The target is small ribosomal subunit protein uS3.

Target sequence: MALEKKFVKEAIRDRDIEEFLAKSFARAGYSHSEIQRTPLSIRITVYAHKPGIIIGRGGKNIDTMIETLKDEFGFENPQLDVQEVRVPDLDPFIISKWIVSAIERGINYKRVAHLALERVMGAGAVGVALRIAGKIGGDMARIEKFSEGYLKYSGEPAETDVKTAYAQANVKLGTIGVQVRILTEPPKELELLKKIEKIKDEKVEKEIEEEVKEESEEKKEVEEVGNNKEKTDKGND

Starting nanobody sequence: QLQLVESGGGLVQAGGSMRLSCAASRNILWYPMGWHRQAPGKQRELVAKIELDSTDYADSVKGRFTISRDNTKNTVYLQMNSLKVEDTAVYYCAAKSFRRSSYYWGQGTQVTVSS

Co-folded model of the target and the binder:
């Protein structure tokens, strides 16, 4: 069917564009690209940590990139936008490539995974989950999962704001797949639950403080008559 | 569609120097560029490549050859110093095509090093 072959050709072309942009913009801290097709044109949005390197002085670099995309991929009117990745350590595309690079250099995959968890959580993530698959601990393929924060056993199907990226490492024994999932903002439901628990704790604390104050006032009257023993705390404030 | 035209080849004495030029028909800033050579009866081999700011060289030419480019002129250069008879070959300019995992090639320029 011609339509099915068209979708396959477009997917291959999109992969080739992604690989080209990733190589070209590596120094800019490239994350990923999004390709949007309209009836009249194609719009490519590039996400990178240092967009100024992509744009270049007076926009010269981005203009020549647009021309190159036109010449190499046959687009008539391509548009290229650049968006900043402000915190690279919260970007699953950047983190997944960092993990892949470390594994390809021969660093132990469990150590790389734990370093990645620490790096992502230290940057302020609410949760992070990693899957590393392949011949990672011997001759047999397996999958190992690593997680921290909210994504440690939270309901995966219910998480809508989790950002996911995939990457592959090429080692002597074969290919190792890496999946990175990062949650950067708490789900709205979680924030509401935390507010409710805080309000409840504050009410309990007030009730305890009122009871302690009443008991302290009664005890103060008794001690004033009795002697000058020093009473621990109360109150004080 | 990218067209490459080499120039600057010719006859040179061993120990001499020569600079090859490769003029491109379009902007080459984002193209991986390289020089290859083919001696008589041998396979074409990579001599030098330049990709953005990164350069790499074949072991046989390290320290003697320098690849560079001028993006304002859409031109790639190969400066060849301390030439040896073994450097005699047809030198080809190449640009990597991303669509087809292939190269755009120039027509080649002959370099002959006499002893």
């Amino acid at each position: 069917m011609a339509l099915e072959k068209k979708f396959v050709k477009e997917a291959i072309r999109d992969r080739d564009i992604e690989e080209f942009l990733a190589k070209s913009f590596a120094r800019a801290g490239y994350s990923h690209s999004e390709i949007q097709r309209t009836p009249l044109s194609i719009r490519i949005t590039v996400y990178a940590h240092k967009p100024g390197i992509i744009i270049g002085r007076g926009g010269k670099n981005i203009d020549t990139m647009i021309e190159t995309l036109k010449d190499e991929f046959g687009f008539e009117n391509p548009q290229l936008d650049v968006q900043e990745v402000r915190v690279p350590d919260l970007d699953p595309f950047i983190i997944s490539k960092w993990i892949v690079s470390a594994i390809e250099r021969g660093i132990n995959y469990k150590r790389v995974a734990h370093l990645a968890l620490e790096r992502v959580m230290g940057a302020g993530a609410v949760g992070v989950a990693l899957r590393i698959a392949g011949k990672i601990g011997g001759d047999m393929a397996r999958i190992e999962k690593f997680s921290e924060g909210y994504l440690k056993y939270s309901g995966e199907p219910a998480e809508t704001d989790v950002k996911t990226a995939y990457a592959q490492a090429n080692v002597k024994l074969g290919t190792i797949g890496v999946q990175v999932r990062i949650l950067t903002e708490p789900p709205k439901e979680l924030e509401l639950l935390k507010k409710i628990e805080k309000i409840k704790d504050e009410k309990v604390e007030k009730e305890i403080e009122e009871e302690v104050k009443e008991e302290s006032e009664e005890k103060k009257e008794v001690e004033e008559v009795g002697n000058n023993k020093e009473k621990t705390d109360k109150g004080n404030d | 569609q990218l067209q490459l035209v080499e120039s600057g080849g010719g006859l040179v004495q061993a120990g001499g120097s020569m600079r090859l030029s490769c003029a491109a028909s379009r902007n080459i800033l984002w193209y991986p560029m390289g020089w290859h050579r083919q001696a008589p009866g041998k396979q074409r081999e990579l001599v030098a490549k330049i990709e953005l700011d990164s350069t790499d060289y074949a072991d046989s030419v390290k320290g003697r050859f320098t690849i560079s480019r001028d993006n304002t002129k859409n031109t790639v250069y190969l400066q060849m110093n301390s030439l040896k008879v073994e450097d005699t070959a047809v030198y080809y300019c190449a640009a990597k095509s991303f669509r087809r995992s292939s190269y755009y090639w120039g027509q080649g320029t002959q370099v002959t090093v006499s002893s």

Every structure and outcome we look at comes from computational prediction, and none has been measured.

## Mutant 1: Phe98Trp

We begin in the binder's CDR3 with Phe98Trp, which is predicted to strengthen binding. Phenylalanine rests against target Phe20. Tryptophan keeps that contact and a backbone hydrogen bond to target Glu72, while also lying against the target's Lys23, Glu72 and Phe73. The broader ring probably helps by covering more of this helical surface, and the mutant becomes the current lead.

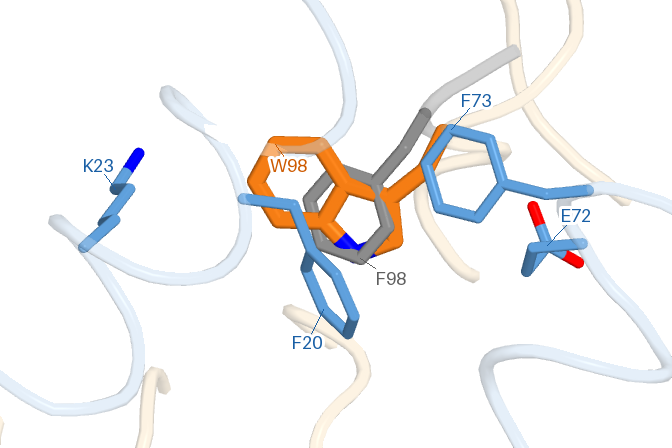
Phe98Trp, with the old side chain in gray, the new one in orange, and target Phe20, Lys23, Glu72 and Phe73 in blue. In every panel, a dashed line is a polar contact in that particular model; the discussion ignores those that don't recur across predictions.

## Mutant 2: Arg26Gln

With Arg26Gln, in CDR1, predicted affinity decreases. Arginine leans on target Asp71 and forms a salt bridge with it, whereas glutamine offers only a hydrogen bond. A neutral partner seems to suit this carboxylate less well, so we keep arginine.

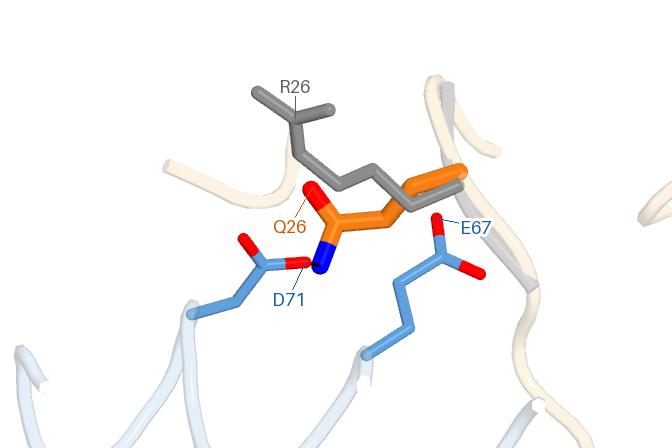
Arg26Gln beside target Glu67 and Asp71.

## Mutant 3: Leu29Phe + Asp53Gly

Leu29Phe + Asp53Gly scores about level with the current lead, which stays. In CDR1, phenylalanine touches target Asn61 as leucine does. In CDR2, glycine gives up the salt bridge to target Arg27. Either that bridge contributes little, or the substitutions offset each other.

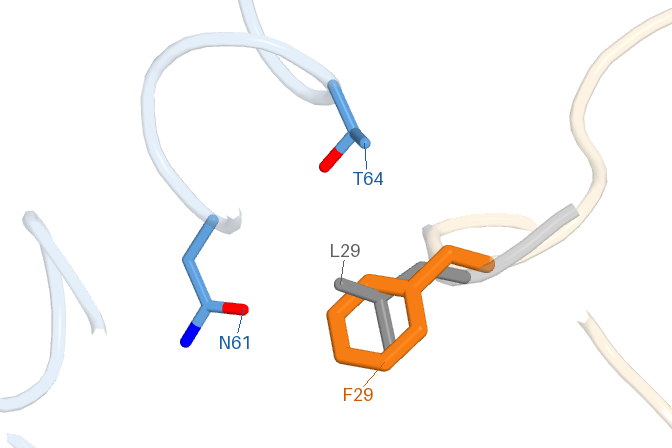
Leu29Phe with target Asn61 and Thr64.

## Mutant 4: Tyr104Thr

Tyr104Thr, in CDR3, scores far below the current lead. Tyrosine both lies against target Glu72 and hydrogen-bonds to it, while the much shorter threonine makes no lasting contact. The binder's Arg99 also loses contacts with Glu72, suggesting that the tyrosine helps hold the loop around this glutamate.

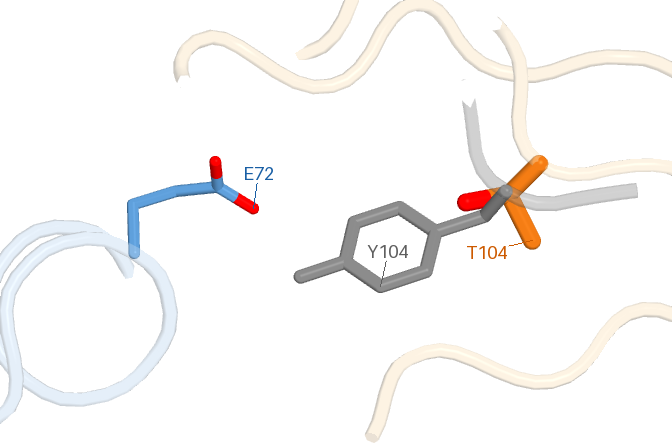
Tyr104Thr and target Glu72.

## Mutant 5: Asp53Arg + Tyr104Asn

Asp53Arg + Tyr104Asn is expected to be a much weaker binder. The salt bridge to target Arg27 gives way to neighbouring positive charges, and asparagine lets go of target Glu72. Both could hurt, although we have seen that losing Tyr104 can be very costly by itself.

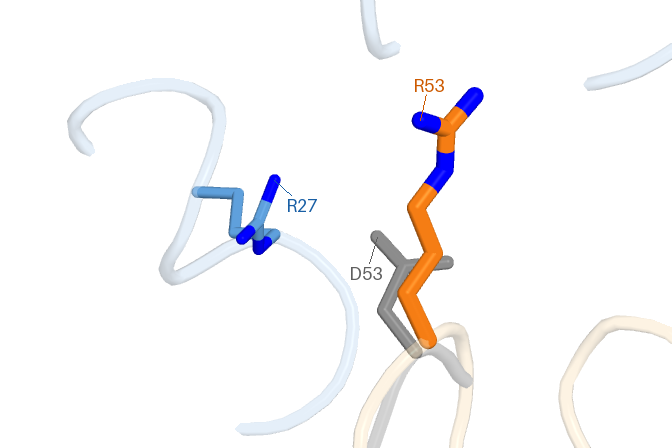
Asp53Arg next to target Arg27.

## Mutant 6: Trp30Phe + Ser101Arg

Trp30Phe + Ser101Arg comes out ahead in the prediction and becomes the current lead. In CDR1, phenylalanine occupies the same site as tryptophan, among the target's Phe20, Ser24, Phe25, Asn61, Thr64 and Met65, without the hydrogen bonds to Thr64 and the Asn61 backbone. In CDR3, serine has no regular partner, but arginine reaches target Asp16 for a salt bridge. The gain may come from the smaller ring's fit, the new charge pair, or both.

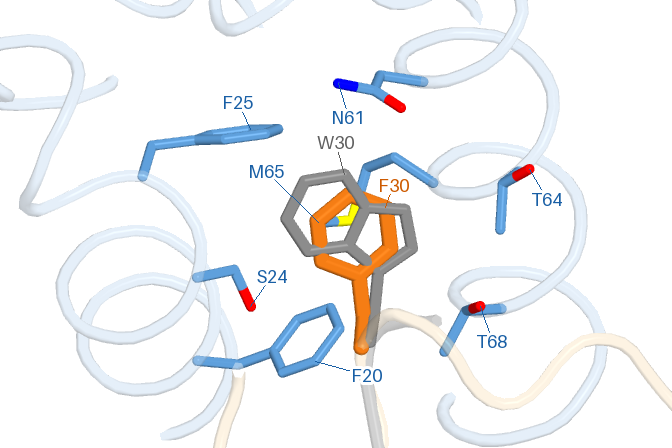
Trp30Phe among target Phe20, Ser24, Phe25, Asn61, Thr64, Met65 and Thr68.

## Mutant 7: Tyr31Ile

Tyr31Ile, in CDR1, is predicted to weaken binding greatly. Isoleucine still touches target Glu72, but loses tyrosine's hydrogen bond to it and the contact with target Thr68. The binder's Tyr104 also disengages from Glu72, so the groups gathered around that glutamate appear to depend on one another.

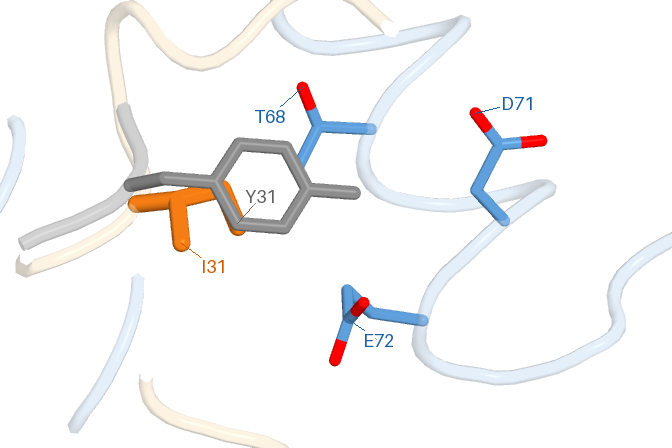
Tyr31Ile with target Thr68, Asp71 and Glu72.

## Mutant 8: Phe30Gln + Asp53Tyr

For Phe30Gln + Asp53Tyr, predicted affinity decreases sharply. Glutamine hydrogen-bonds to target Ser24 and Thr64, but lacks the ring's contacts with target Phe25 and Asn61. Tyrosine trades the salt bridge to target Arg27 for packing and hydrogen bonds in that area. A polar amide in a largely hydrophobic site is a likely cost, though we cannot separate the substitutions.

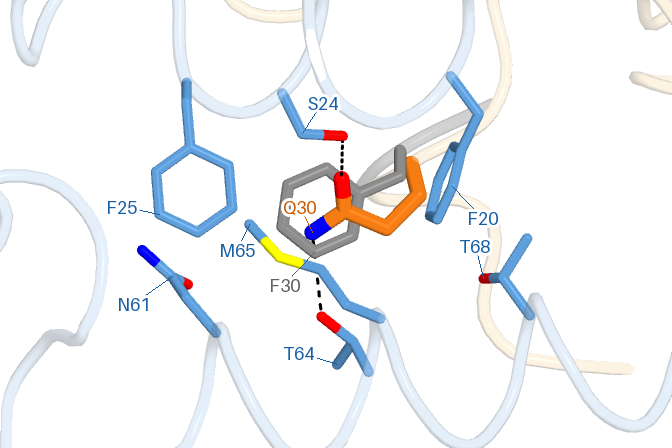
Phe30Gln among target Phe20, Ser24, Phe25, Asn61, Thr64, Met65 and Thr68.

## Mutant 9: Tyr31His

Tyr31His comes out behind the current lead in the prediction. Like isoleucine, histidine stays against target Glu72 but loses the hydrogen bond and the contact with target Thr68. The penalty is smaller, perhaps because a flat, polar ring is a closer stand-in for tyrosine, and here the binder's Tyr104 keeps its hold.

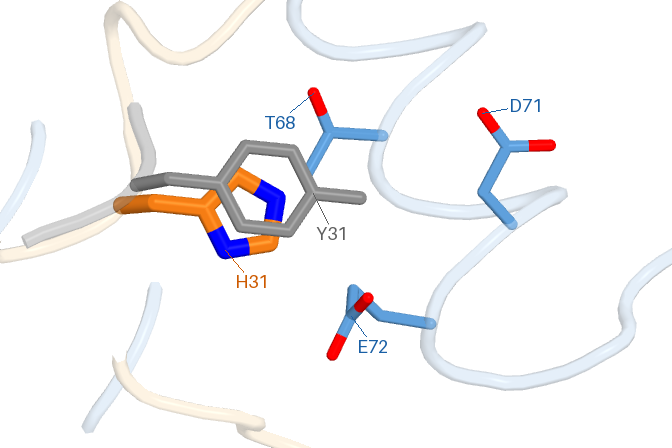
Tyr31His beside target Thr68, Asp71 and Glu72.

## Mutant 10: Pro32Glu + Arg101Ser

Pro32Glu + Arg101Ser scores far below the current lead. This mutant cannot be placed reliably on the target, so we have no new contacts to explain the result. Serine cannot replace arginine's salt bridge to target Asp16, and proline, though it makes no consistent contact, may shape CDR1. Either explanation is tentative.

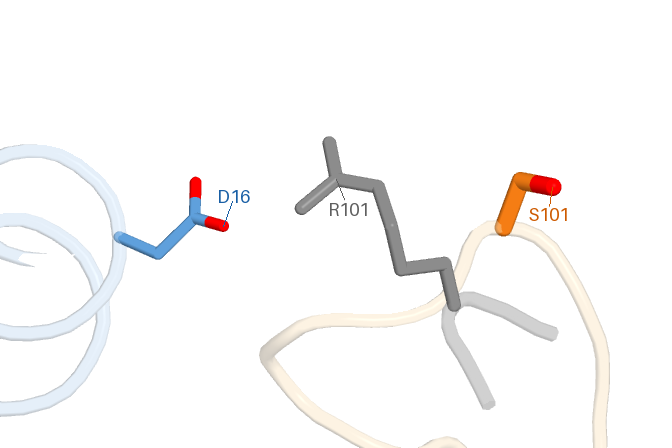
Arg101Ser near target Asp16, with the mutant laid onto the earlier design's pose.

## Mutant 11: Arg26Thr + Leu29Phe

Arg26Thr + Leu29Phe is expected to be a weaker binder. In the current lead, Arg26 forms salt bridges with target Glu67 and Asp71, and threonine replaces them with hydrogen bonds. Either side chain at position 29 only grazes target Asn61 and Thr64, leaving the lost charge as the likelier cause.

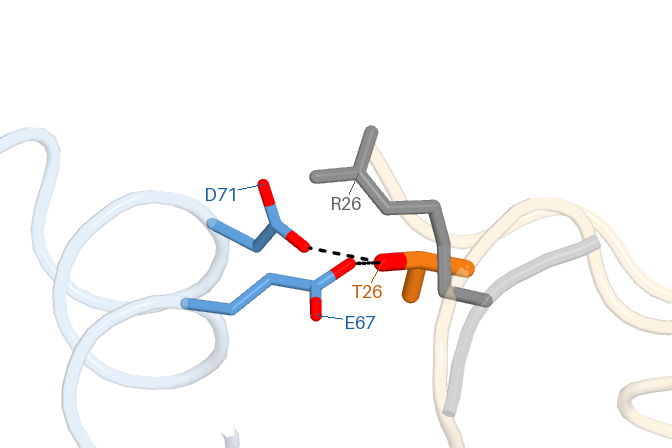
Arg26Thr with target Glu67 and Asp71.

## Mutant 12: Trp98Phe

Trp98Phe, a return to the starting residue, is predicted to weaken binding. Phenylalanine retains the contacts with target Phe20 and Phe73 and the backbone hydrogen bond to target Glu72, but no longer reaches target Asp16 and Glu19. Again, tryptophan's wider coverage seems useful.

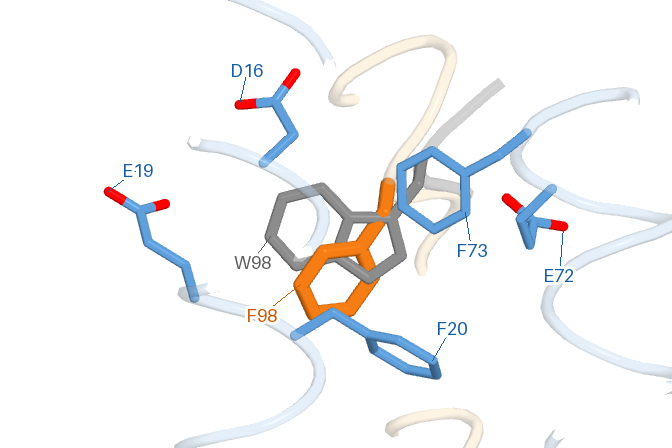
Trp98Phe with target Asp16, Glu19, Phe20, Glu72 and Phe73.

## Mutant 13: Arg26Asn + Tyr104Arg

Arg26Asn + Tyr104Arg comes out far behind in the prediction. Asparagine leaves just a hydrogen bond to target Asp71 in place of Arg26's salt bridges. At 104, arginine exchanges tyrosine's packing and hydrogen bond for a salt bridge to target Glu72. Charge may be a poor replacement for that ring, but both substitutions could contribute.

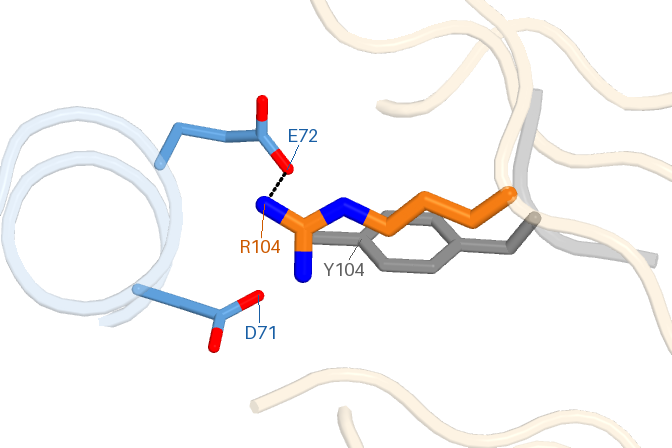
Tyr104Arg beside target Asp71 and Glu72.

## Mutant 14: Leu52Gly + Arg99Gly

With Leu52Gly + Arg99Gly, predicted affinity increases, and we carry both into the current lead. In CDR2, Gly52 loses leucine's contact with target Ser24. In CDR3, Gly99 keeps a backbone hydrogen bond to target Glu72 but sheds arginine's other contacts with Glu72 and Asp71. Those losses do not explain a gain. The binder's Lys96 is no longer close to target Lys23, however, so the loops may settle with less repulsion.

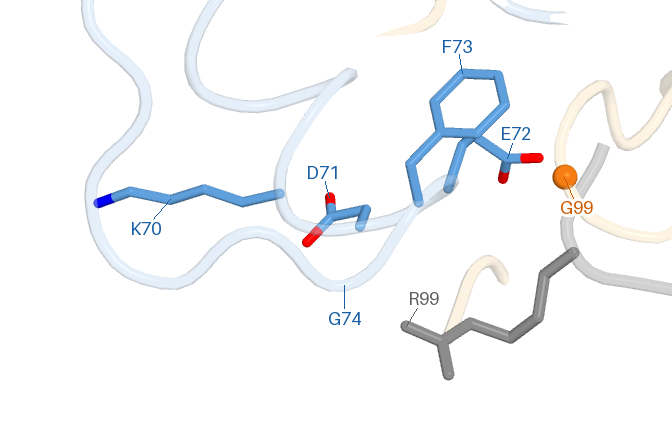
Arg99Gly alongside target Lys70, Asp71, Glu72, Phe73 and Gly74.

## Mutant 15: Asp53Gly + Trp98Tyr

Asp53Gly + Trp98Tyr leaves predicted affinity essentially unchanged, and the current lead stands. Glycine again removes the salt bridge to target Arg27. Tyrosine holds on to the target's Glu19, Phe20 and Glu72 while losing Lys23 and Phe73. In this combination, at least, a smaller aromatic ring seems adequate.

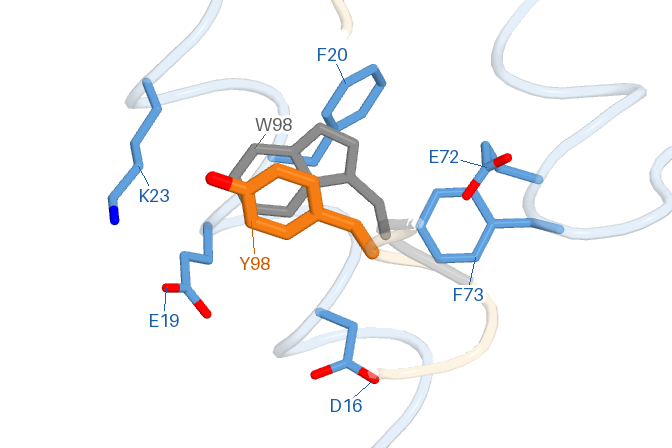
Trp98Tyr with target Asp16, Glu19, Phe20, Lys23, Glu72 and Phe73.

## Mutant 16: Arg26Tyr

Arg26Tyr scores below the current lead. Tyrosine rests on target Asp71 as arginine does, but cannot form the salt bridge. Since neither glutamine's hydrogen bond nor tyrosine's packing makes up the difference, positive charge is probably what counts here.

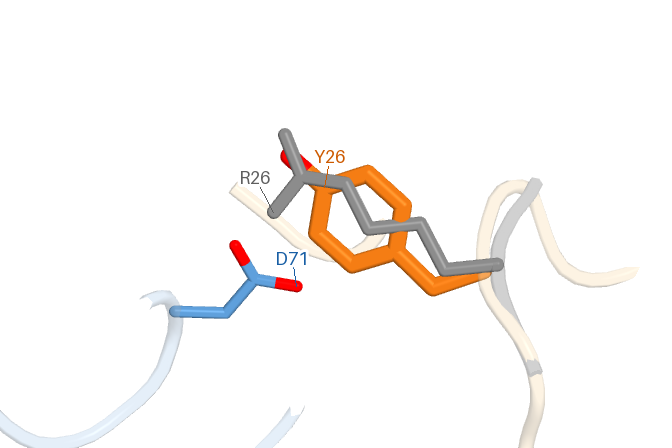
Arg26Tyr and target Asp71.

## Mutant 17: Leu29Asn + Phe30Asn

Leu29Asn + Phe30Asn is predicted to weaken binding severely. Asn29 loses leucine's contact with target Thr64. Asn30 touches target Phe20 and hydrogen-bonds to target Ser24, but no longer meets the target's Phe25, Asn61, Thr64 or Met65. A small polar side chain probably leaves this site underfilled, though Asn29 may share the cost.

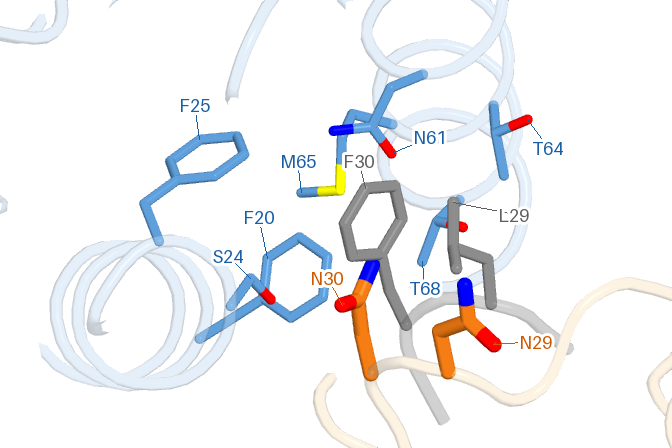
Leu29Asn + Phe30Asn with target Phe20, Ser24, Phe25, Asn61, Thr64, Met65 and Thr68.

## What the predictions favor

The best design in the series is mutant 14, which carries Trp30Phe + Leu52Gly + Phe98Trp + Arg99Gly + Ser101Arg. It scores far above the starting nanobody, and its interface is predicted with confidence.

Final sequence: QLQLVESGGGLVQAGGSMRLSCAASRNILFYPMGWHRQAPGKQRELVAKIEGDSTDYADSVKGRFTISRDNTKNTVYLQMNSLKVEDTAVYYCAAKSWGRRSYYWGQGTQVTVSS

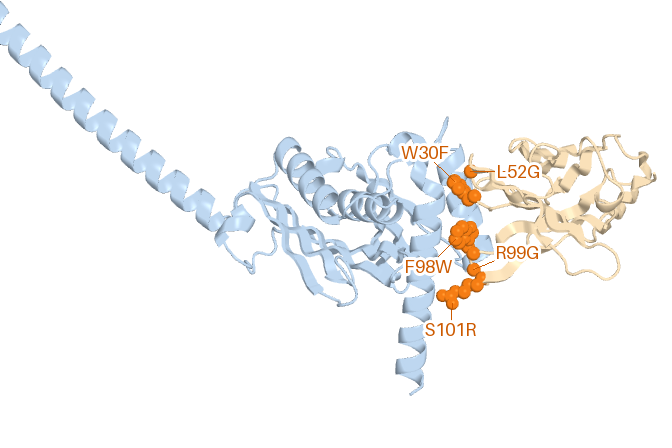
The final complex, with the target in pale blue, the binder in pale orange, and side chains that differ from the start as orange spheres.

So what does this target want from a binder? The predictions favor aromatic rings against its helices: phenylalanine at binder position 30, facing target Phe20, Phe25 and Met65, and tryptophan at 98, spanning target Phe20 and Phe73, with tyrosine a possible alternative there. They also favor surrounding target Glu72 with hydrogen bonds from the binder's Tyr31, Ser97, Tyr104 and CDR3 backbone.

Arginine is preferred at binder position 26, opposite target Asp71. Arginine at 101, opposite target Asp16, and glycines at 52 and 99 belong to favorable pairs of substitutions, so their individual worth is unknown. The binder's Asp53 appears dispensable.

As for what to avoid, the predictions argue most directly against replacing Tyr31 or Tyr104 and against neutralizing Arg26. On the evidence of paired substitutions, they also discourage polar amides at 30, glutamate in place of Pro32, and a positive charge at 53, facing target Arg27.